A nanobody against a helix and strand surface of Dasania acylphosphatase

A single cysteine lay among the leucines, lysine and histidine on the helical side of the chosen site on the acylphosphatase from Dasania. Beside it ran a β-strand offering backbone hydrogen bonds and charged side chains. All structures and binding outcomes described here were computed rather than measured.

Target sequence: MAEQLSTLHGFVSGKVQGVWFRAFTQQQALAANVCGWAKNLSDGRVEFMLSGAADDLLAVCKALHQGPEHARVDRVDVETLAYKELSGFQIR

Starting nanobody sequence: QVQLVESGGGLVQAGGSLRLSCAVSGRSVILLPMGWFRQAPGKEREFVAGIVGVDGRTYVADSAKGRFTISRDNAKNSVYLQMDSLKPEDTALYYCAARLSLSEDGYSAPEKYNYWGQGTQVTVSS

Predicted complex (target, then binder):
């Protein structure tokens, strides 16, 4: 069960651009052995993709609800997907 | 490609107990918000209990509060509904359902759930 691999796809809303949110996401993902990417969207949201073990994904997702020091996270919209193998963690 | 299989239904006397099980395949229940719904003949499907959100917060419908408990077993990738102090009005077909969104919004709305089991019958005799 803990070894079951999954993928999360989601969006973070609030004051989340220009506050190092994508770098924060990368830091959390790498520390949790989670691969993926984070990307600023033109509407002010941050989009992310996270792949890894279910427990590790949950830990990263919980951290994104808090965000880095200068961010204000109003909402995290996340859905689970079938596992997609990704490598590293890219800032896009 | 999520599949849900309910079990544990049956006939029980009023005041009795049953434990329903929902075996999940295709996704980890840790990342898959789940709910139990029921439908009595001639009625619409109604929310009974759910375990939702990133923290796995539980909700129980007012009609079942204090009597029903939802729980999750991550090792067996399963969700359970413990039903105590059963009443004849609890008689229904019970469904487990799963949603892909980890949002807690709409946890009691059947249209927010993406996958459904085929149901297990619970019959409570007086």

Residues were numbered sequentially along each chain, not by an antibody scheme. Initially, the binder's CDR1 residues Ile30 and Leu31 lay against target Leu58, with Leu31 also reaching Leu8, Ala54 and Leu57. In CDR2, Val54 met target His65. In CDR3, Leu100 and Leu102 paired backbones with target Thr80 and Val78, and Asp105 formed a salt bridge with target Arg75. Each candidate carried mutations in the nanobody and was compared with the template, the best design up to that point.

Leu31Trp in CDR1 with Ser101Tyr in CDR3 was predicted to be severely damaging. Leu31 had occupied the target's hydrophobic patch around Leu8 and Leu57, while Ser101 only grazed the strand. No reliable pose emerged, though a rigid indole may have been too bulky for that patch.

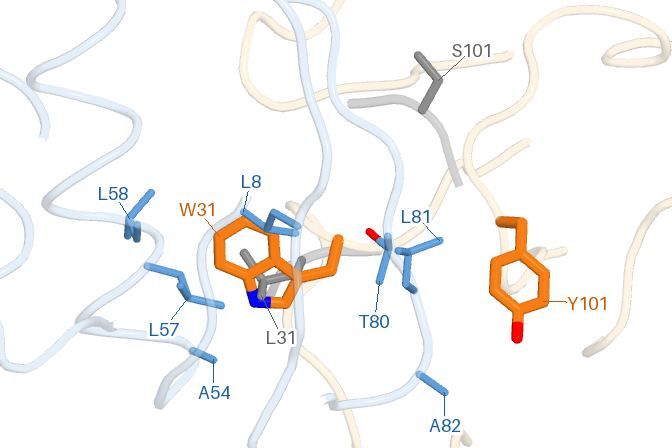
Leu31Trp and Ser101Tyr near target Leu8, Leu57, Leu58 and Thr80, with old side chains gray, new ones orange and target residues blue. The close-ups each come from a single predicted structure, whose polar contacts are dashed; the discussion ignores those that don't recur across predictions.

Leu100Ser, in CDR3, was predicted to be tolerated, leaving the template unchanged. Serine kept the main-chain hydrogen bond to target Thr80, suggesting that this position worked chiefly through its backbone.

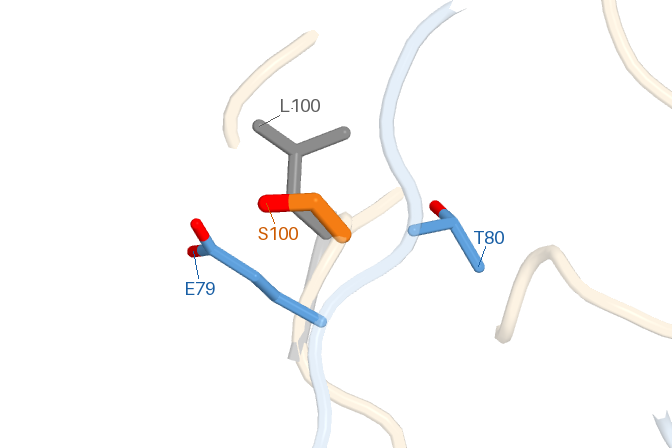
Leu100Ser beside target Glu79 and Thr80.

For Ser101Tyr alone, the prediction was also neutral. Tyrosine hydrogen-bonded to target Asp77 and lay against Asp77 and Val78, but these additions did not earn it a place in the template. The result pointed to Trp31 as the likely problem in the first candidate.

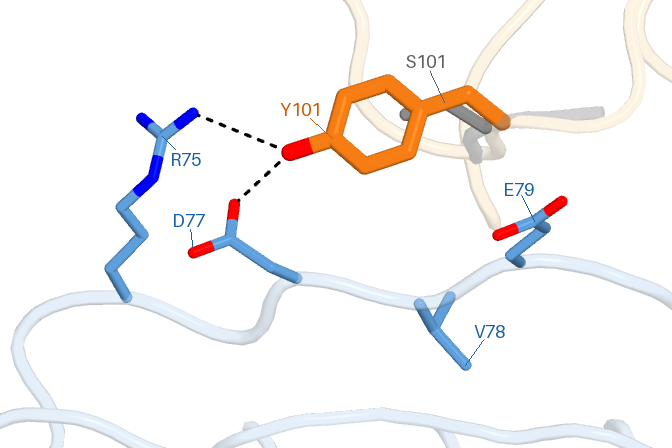
Ser101Tyr with target Arg75, Asp77, Val78 and Glu79.

Together, Gly26Ser in CDR1 and Leu102Arg were predicted to be highly damaging. Gly26 had only brushed target Gln4, but Leu102 had paired with the Val78 backbone and rested on Val78 and Glu79. The nanobody adopted another pose, where neither new residue held a contact. A charge plausibly suited the target's valine poorly.

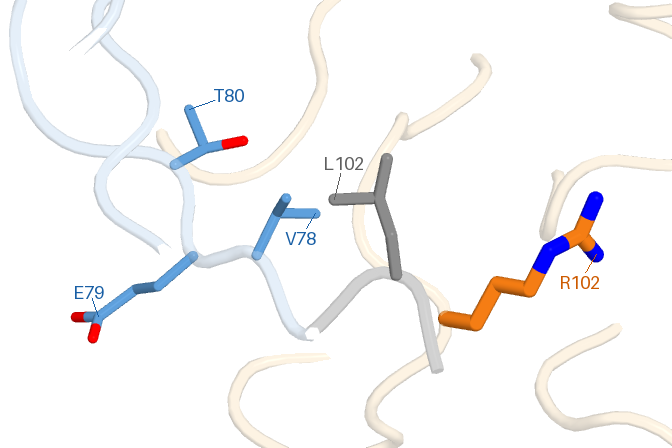
Leu102Arg near target Val78, Glu79 and Thr80.

The CDR1 pair Arg27His and Ser28Tyr was predicted to be damaging. Histidine met target Thr80 instead of the Leu81 and Ala82 reached by arginine, and tyrosine leaned on Gln4, which serine had scarcely touched. Binder Leu102 also lost target Glu79. The two rings may have fitted this edge of the site awkwardly.

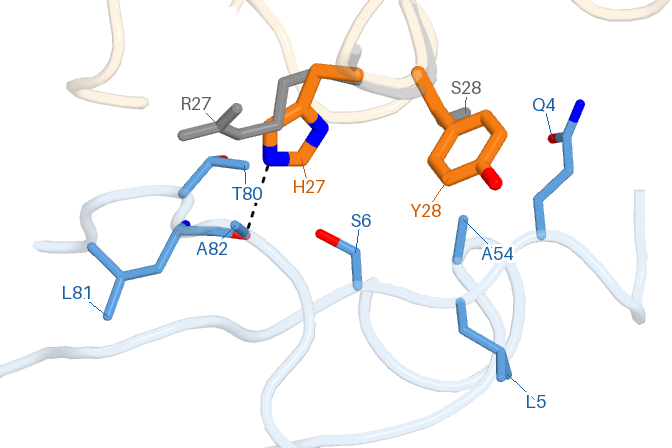
Arg27His and Ser28Tyr among target Gln4, Thr80, Leu81 and Ala82.

Asp55Phe, in CDR2, was predicted to be advantageous and entered the template. Aspartate had hardly touched target Lys62, whereas phenylalanine packed against both Lys62 and His65. An aromatic ring can cover a lysine's methylene chain and an imidazole, which probably explained the gain. Binder Ile30 also picked up target Ala54 and Asp55, and Leu100 reached Glu79.

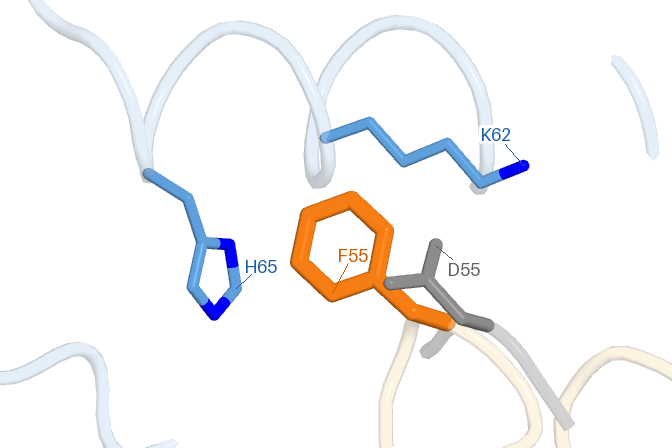
Asp55Phe against target Lys62 and His65.

The reversal Phe55Asp, combined with Ser101Trp, was predicted to be strongly damaging. Position 55 gave up its packing on the helix, and binder Val54 lost target Cys61. Tryptophan spread across target Asp77, Val78 and Glu79, far more than serine had, without compensating. Undoing the earlier gain probably explained at least part of the decline.

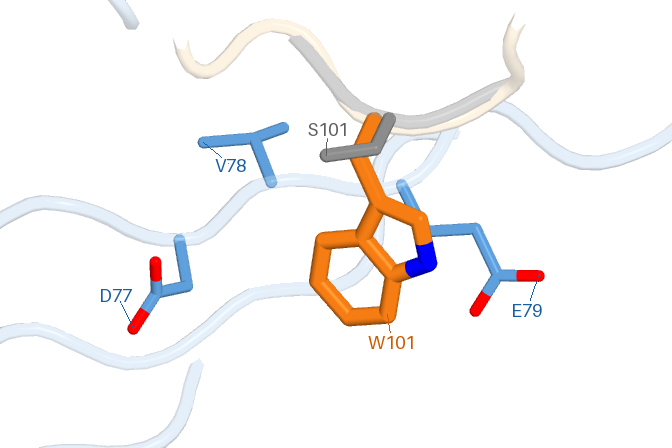
Ser101Trp over target Asp77, Val78 and Glu79.

Phe55Gln with Leu102Phe gave another severely damaging prediction. Glutamine retained target Lys62 but not His65. Phe102 still touched target Val78 but lacked leucine's backbone bond, and binder Leu31 shifted from target Leu8 and Leu58 to Thr80. Both the helix and strand contacts suffered, so neither mutation could be blamed alone.

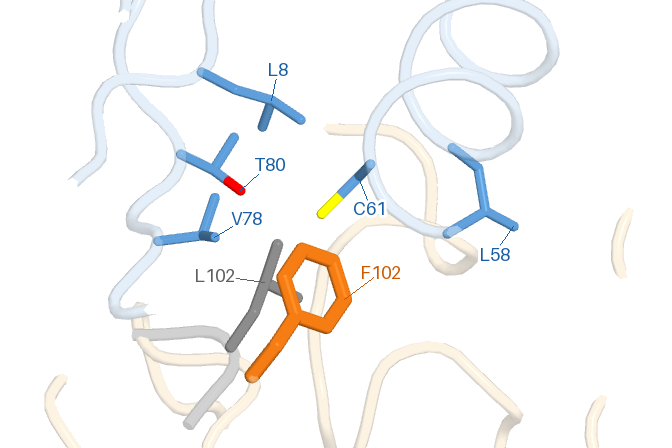
Leu102Phe near target Leu8, Leu58, Cys61 and Val78.

Ile30Phe and Phe55Leu were jointly predicted to be very damaging. Phe30 kept target Ala54 and Asp55 but lost isoleucine's contact with Leu58. Leu55 reached only Lys62, and neighboring binder Val54 lost target Cys61 and Lys62. Hydrophobicity without the matching shape seemed insufficient along this helix.

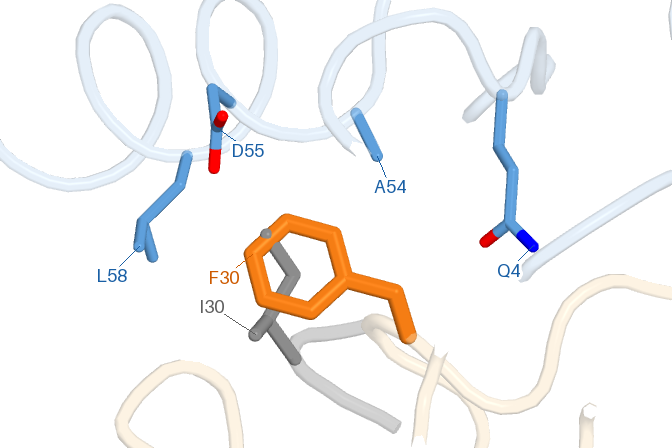
Ile30Phe beside target Ala54, Asp55 and Leu58.

Arg27Lys with Leu31Lys was likewise predicted to be severely damaging. Arg27 had touched target Leu81 and bonded to Gln4 through its backbone, and Leu31 had sat among the target's leucines. No dependable pose was found, and placing a charge in that nonpolar patch was the likeliest cause.

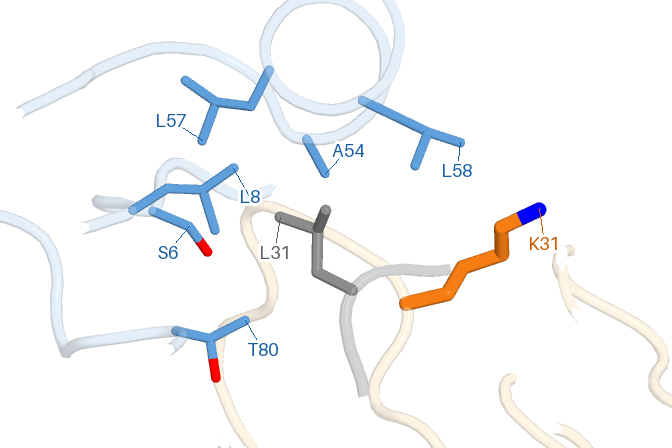
Leu31Lys, laid onto the earlier design's pose, near target Leu8, Ala54, Leu57 and Leu58.

The combination of Ile30Ser and Val54Ile was predicted to be damaging. Serine barely reached target Ala54, Asp55 and Leu58, which isoleucine had covered. Ile54 kept target Cys61 and His65 while exchanging Lys62 for Leu58. Lost nonpolar surface at position 30 offered a plausible explanation.

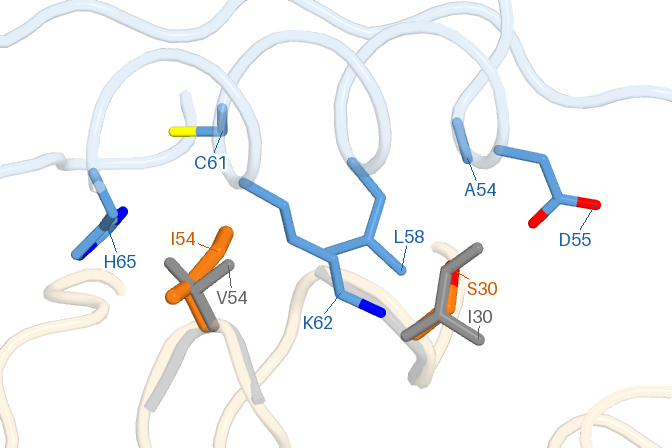
Val54Ile and Ile30Ser along the target helix from Ala54 to His65.

Ser28Asn with Ser103Asn was predicted to be advantageous, and both were carried forward. Position 28 traded a backbone bond to target Gln4 for packing on Ala54. In CDR3, Ser103 had only skimmed the strand, whereas asparagine rested on target Asp77 and hydrogen-bonded to it and to the Val78 backbone. The longer reach of the amide seemed well suited to this polar strand, although its contribution was not isolated.

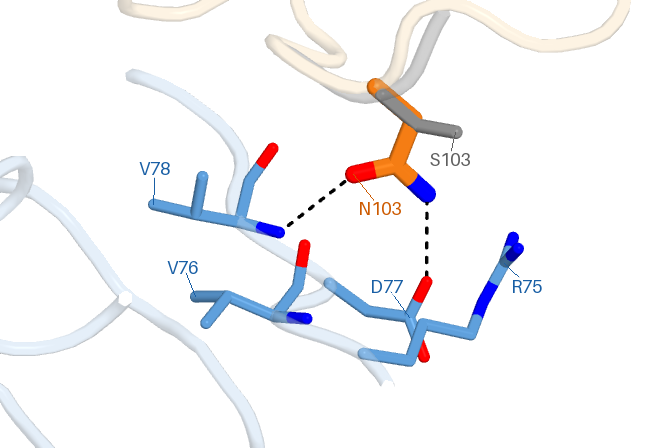
Ser103Asn with target Arg75, Val76, Asp77 and Val78.

Leu31Met was predicted to be tolerated, and the template kept leucine. Methionine preserved contacts with target Leu8, Ala54, Leu57 and Leu58, adding Ser6 and a backbone bond to Thr80. Unlike tryptophan or lysine, it was both flexible and uncharged, which presumably let it fit.

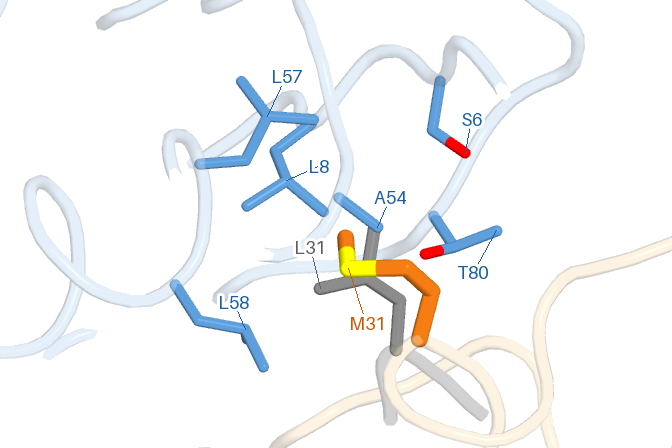
Leu31Met among target Ser6, Leu8, Leu57, Leu58 and Thr80.

For Gly26Ala with Leu102Asn, the predicted effect was severely damaging. No credible pose remained to preserve Leu102's backbone bond and packing with target Val78. Gly26 had made little contact, but glycine can permit loop conformations closed to other residues, so either mutation might have been responsible.

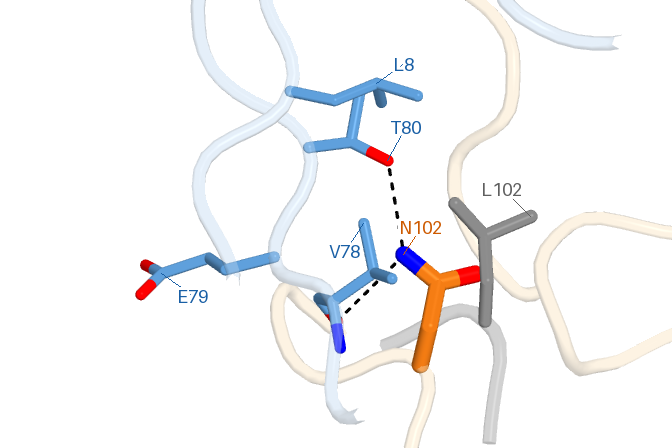
Leu102Asn near target Leu8, Val78, Glu79 and Thr80.

Arg27Glu and Val54Leu together were predicted to be tolerated but were not adopted. Glutamate left target Leu81, hydrogen-bonded to Ser6 and touched Thr80, so a positive charge appeared dispensable here. Leu54 exchanged target Lys62 for Leu58, which binder Leu31 lost. Gains and losses may have balanced.

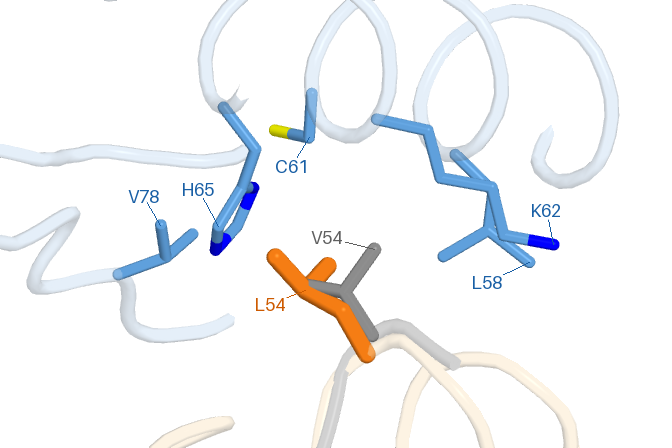
Val54Leu facing target Leu58, Cys61, Lys62 and His65.

Pro33Ser in CDR1 with Leu100Asn was predicted to be advantageous and became the template. Neither residue at position 33 steadily touched the target, and Asn100 kept the backbone bond to target Thr80 while losing leucine's packing there. Binder Arg27 gained target Thr80 and Val54 gained Leu58, but Leu31 lost Leu8 and Leu58, and Leu102 no longer packed on Val78. These contacts did not explain the improvement.

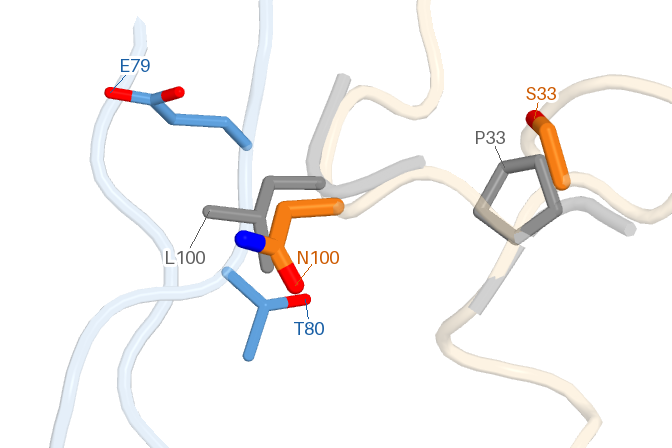
Leu100Asn and Pro33Ser, shown with target Glu79 and Thr80.

Val54Ile with Asp105Leu was predicted to be damaging. Isoleucine kept all of valine's helix contacts and added target Val78, but Leu105 lost the salt bridge to target Arg75 and found no substitute. The missing ion pair was the more evident cause, although Ile54 had appeared in an unfavorable candidate before.

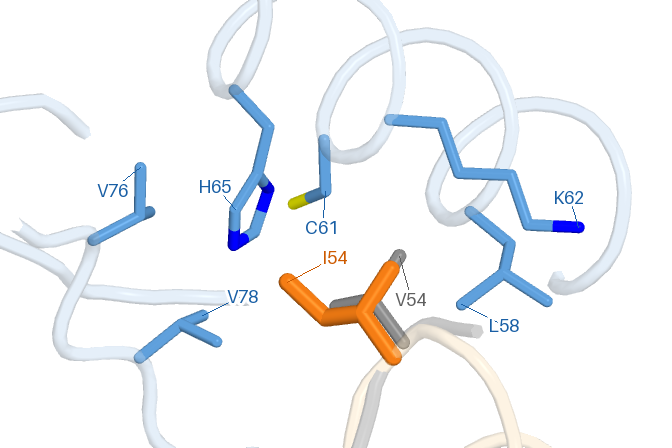
Val54Ile among target Leu58, Cys61, Lys62, His65 and Val78.

Arg27Leu with Val54Leu was also predicted to be damaging. Leu27 touched target Thr80 as arginine had, while Leu54 again lost Lys62. Binder Asn100 and Leu102 gained strand contacts, so the interface gave no clear explanation. Since Leu54 had been tolerated alongside Glu27 on an earlier template, position 27 may have preferred a long polar residue.

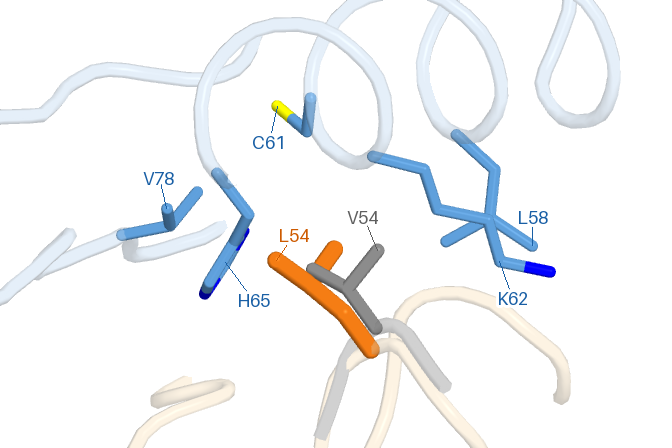
Val54Leu beside target Leu58, Cys61, Lys62 and His65.

The best design overall carried Ser28Asn, Pro33Ser, Asp55Phe, Leu100Asn and Ser103Asn. It was predicted to bind far better than the starting nanobody, with a confidently modelled interface.

Final sequence: QVQLVESGGGLVQAGGSLRLSCAVSGRNVILLSMGWFRQAPGKEREFVAGIVGVFGRTYVADSAKGRFTISRDNAKNSVYLQMDSLKPEDTALYYCAARNSLNEDGYSAPEKYNYWGQGTQVTVSS

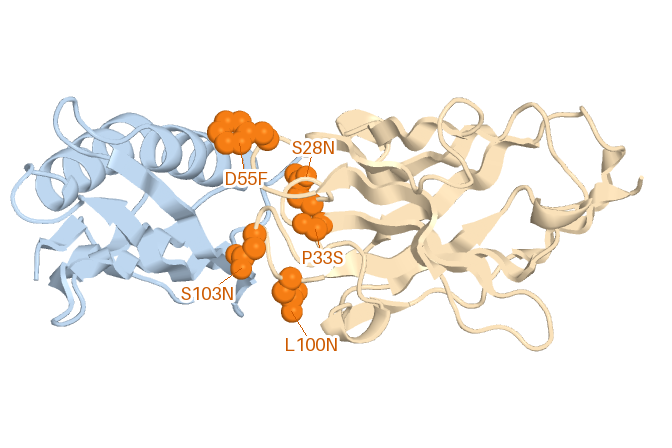
The final complex, with the target pale blue, the binder pale orange and side chains differing from the start as orange spheres.

On the target's helical surface, the predictions favored nonpolar side chains of matching shape: isoleucine at binder position 30 against target Leu58, leucine or methionine at 31 near Ala54, valine at 54 over Cys61, and phenylalanine at 55 against Lys62 and His65. The phenylalanine was the only gain traced to a single mutation. Along the strand, they favored backbone pairing from binder positions 100 and 102 to target Thr80 and Val78, with small polar residues acceptable at 100 and leucine retained at 102. The favored design also had asparagine at 103 for target Asp77, aspartate at 105 for Arg75, and asparagine at 28 beside Ala54.

The predictions argued against bulk or charge at binder position 31, serine or phenylalanine at 30, and replacement of Gly26, Phe55, Leu102 or Asp105, though these warnings rested on paired mutations. Larger side chains at 54 and 101 brought no predicted benefit, even when they touched more of the target.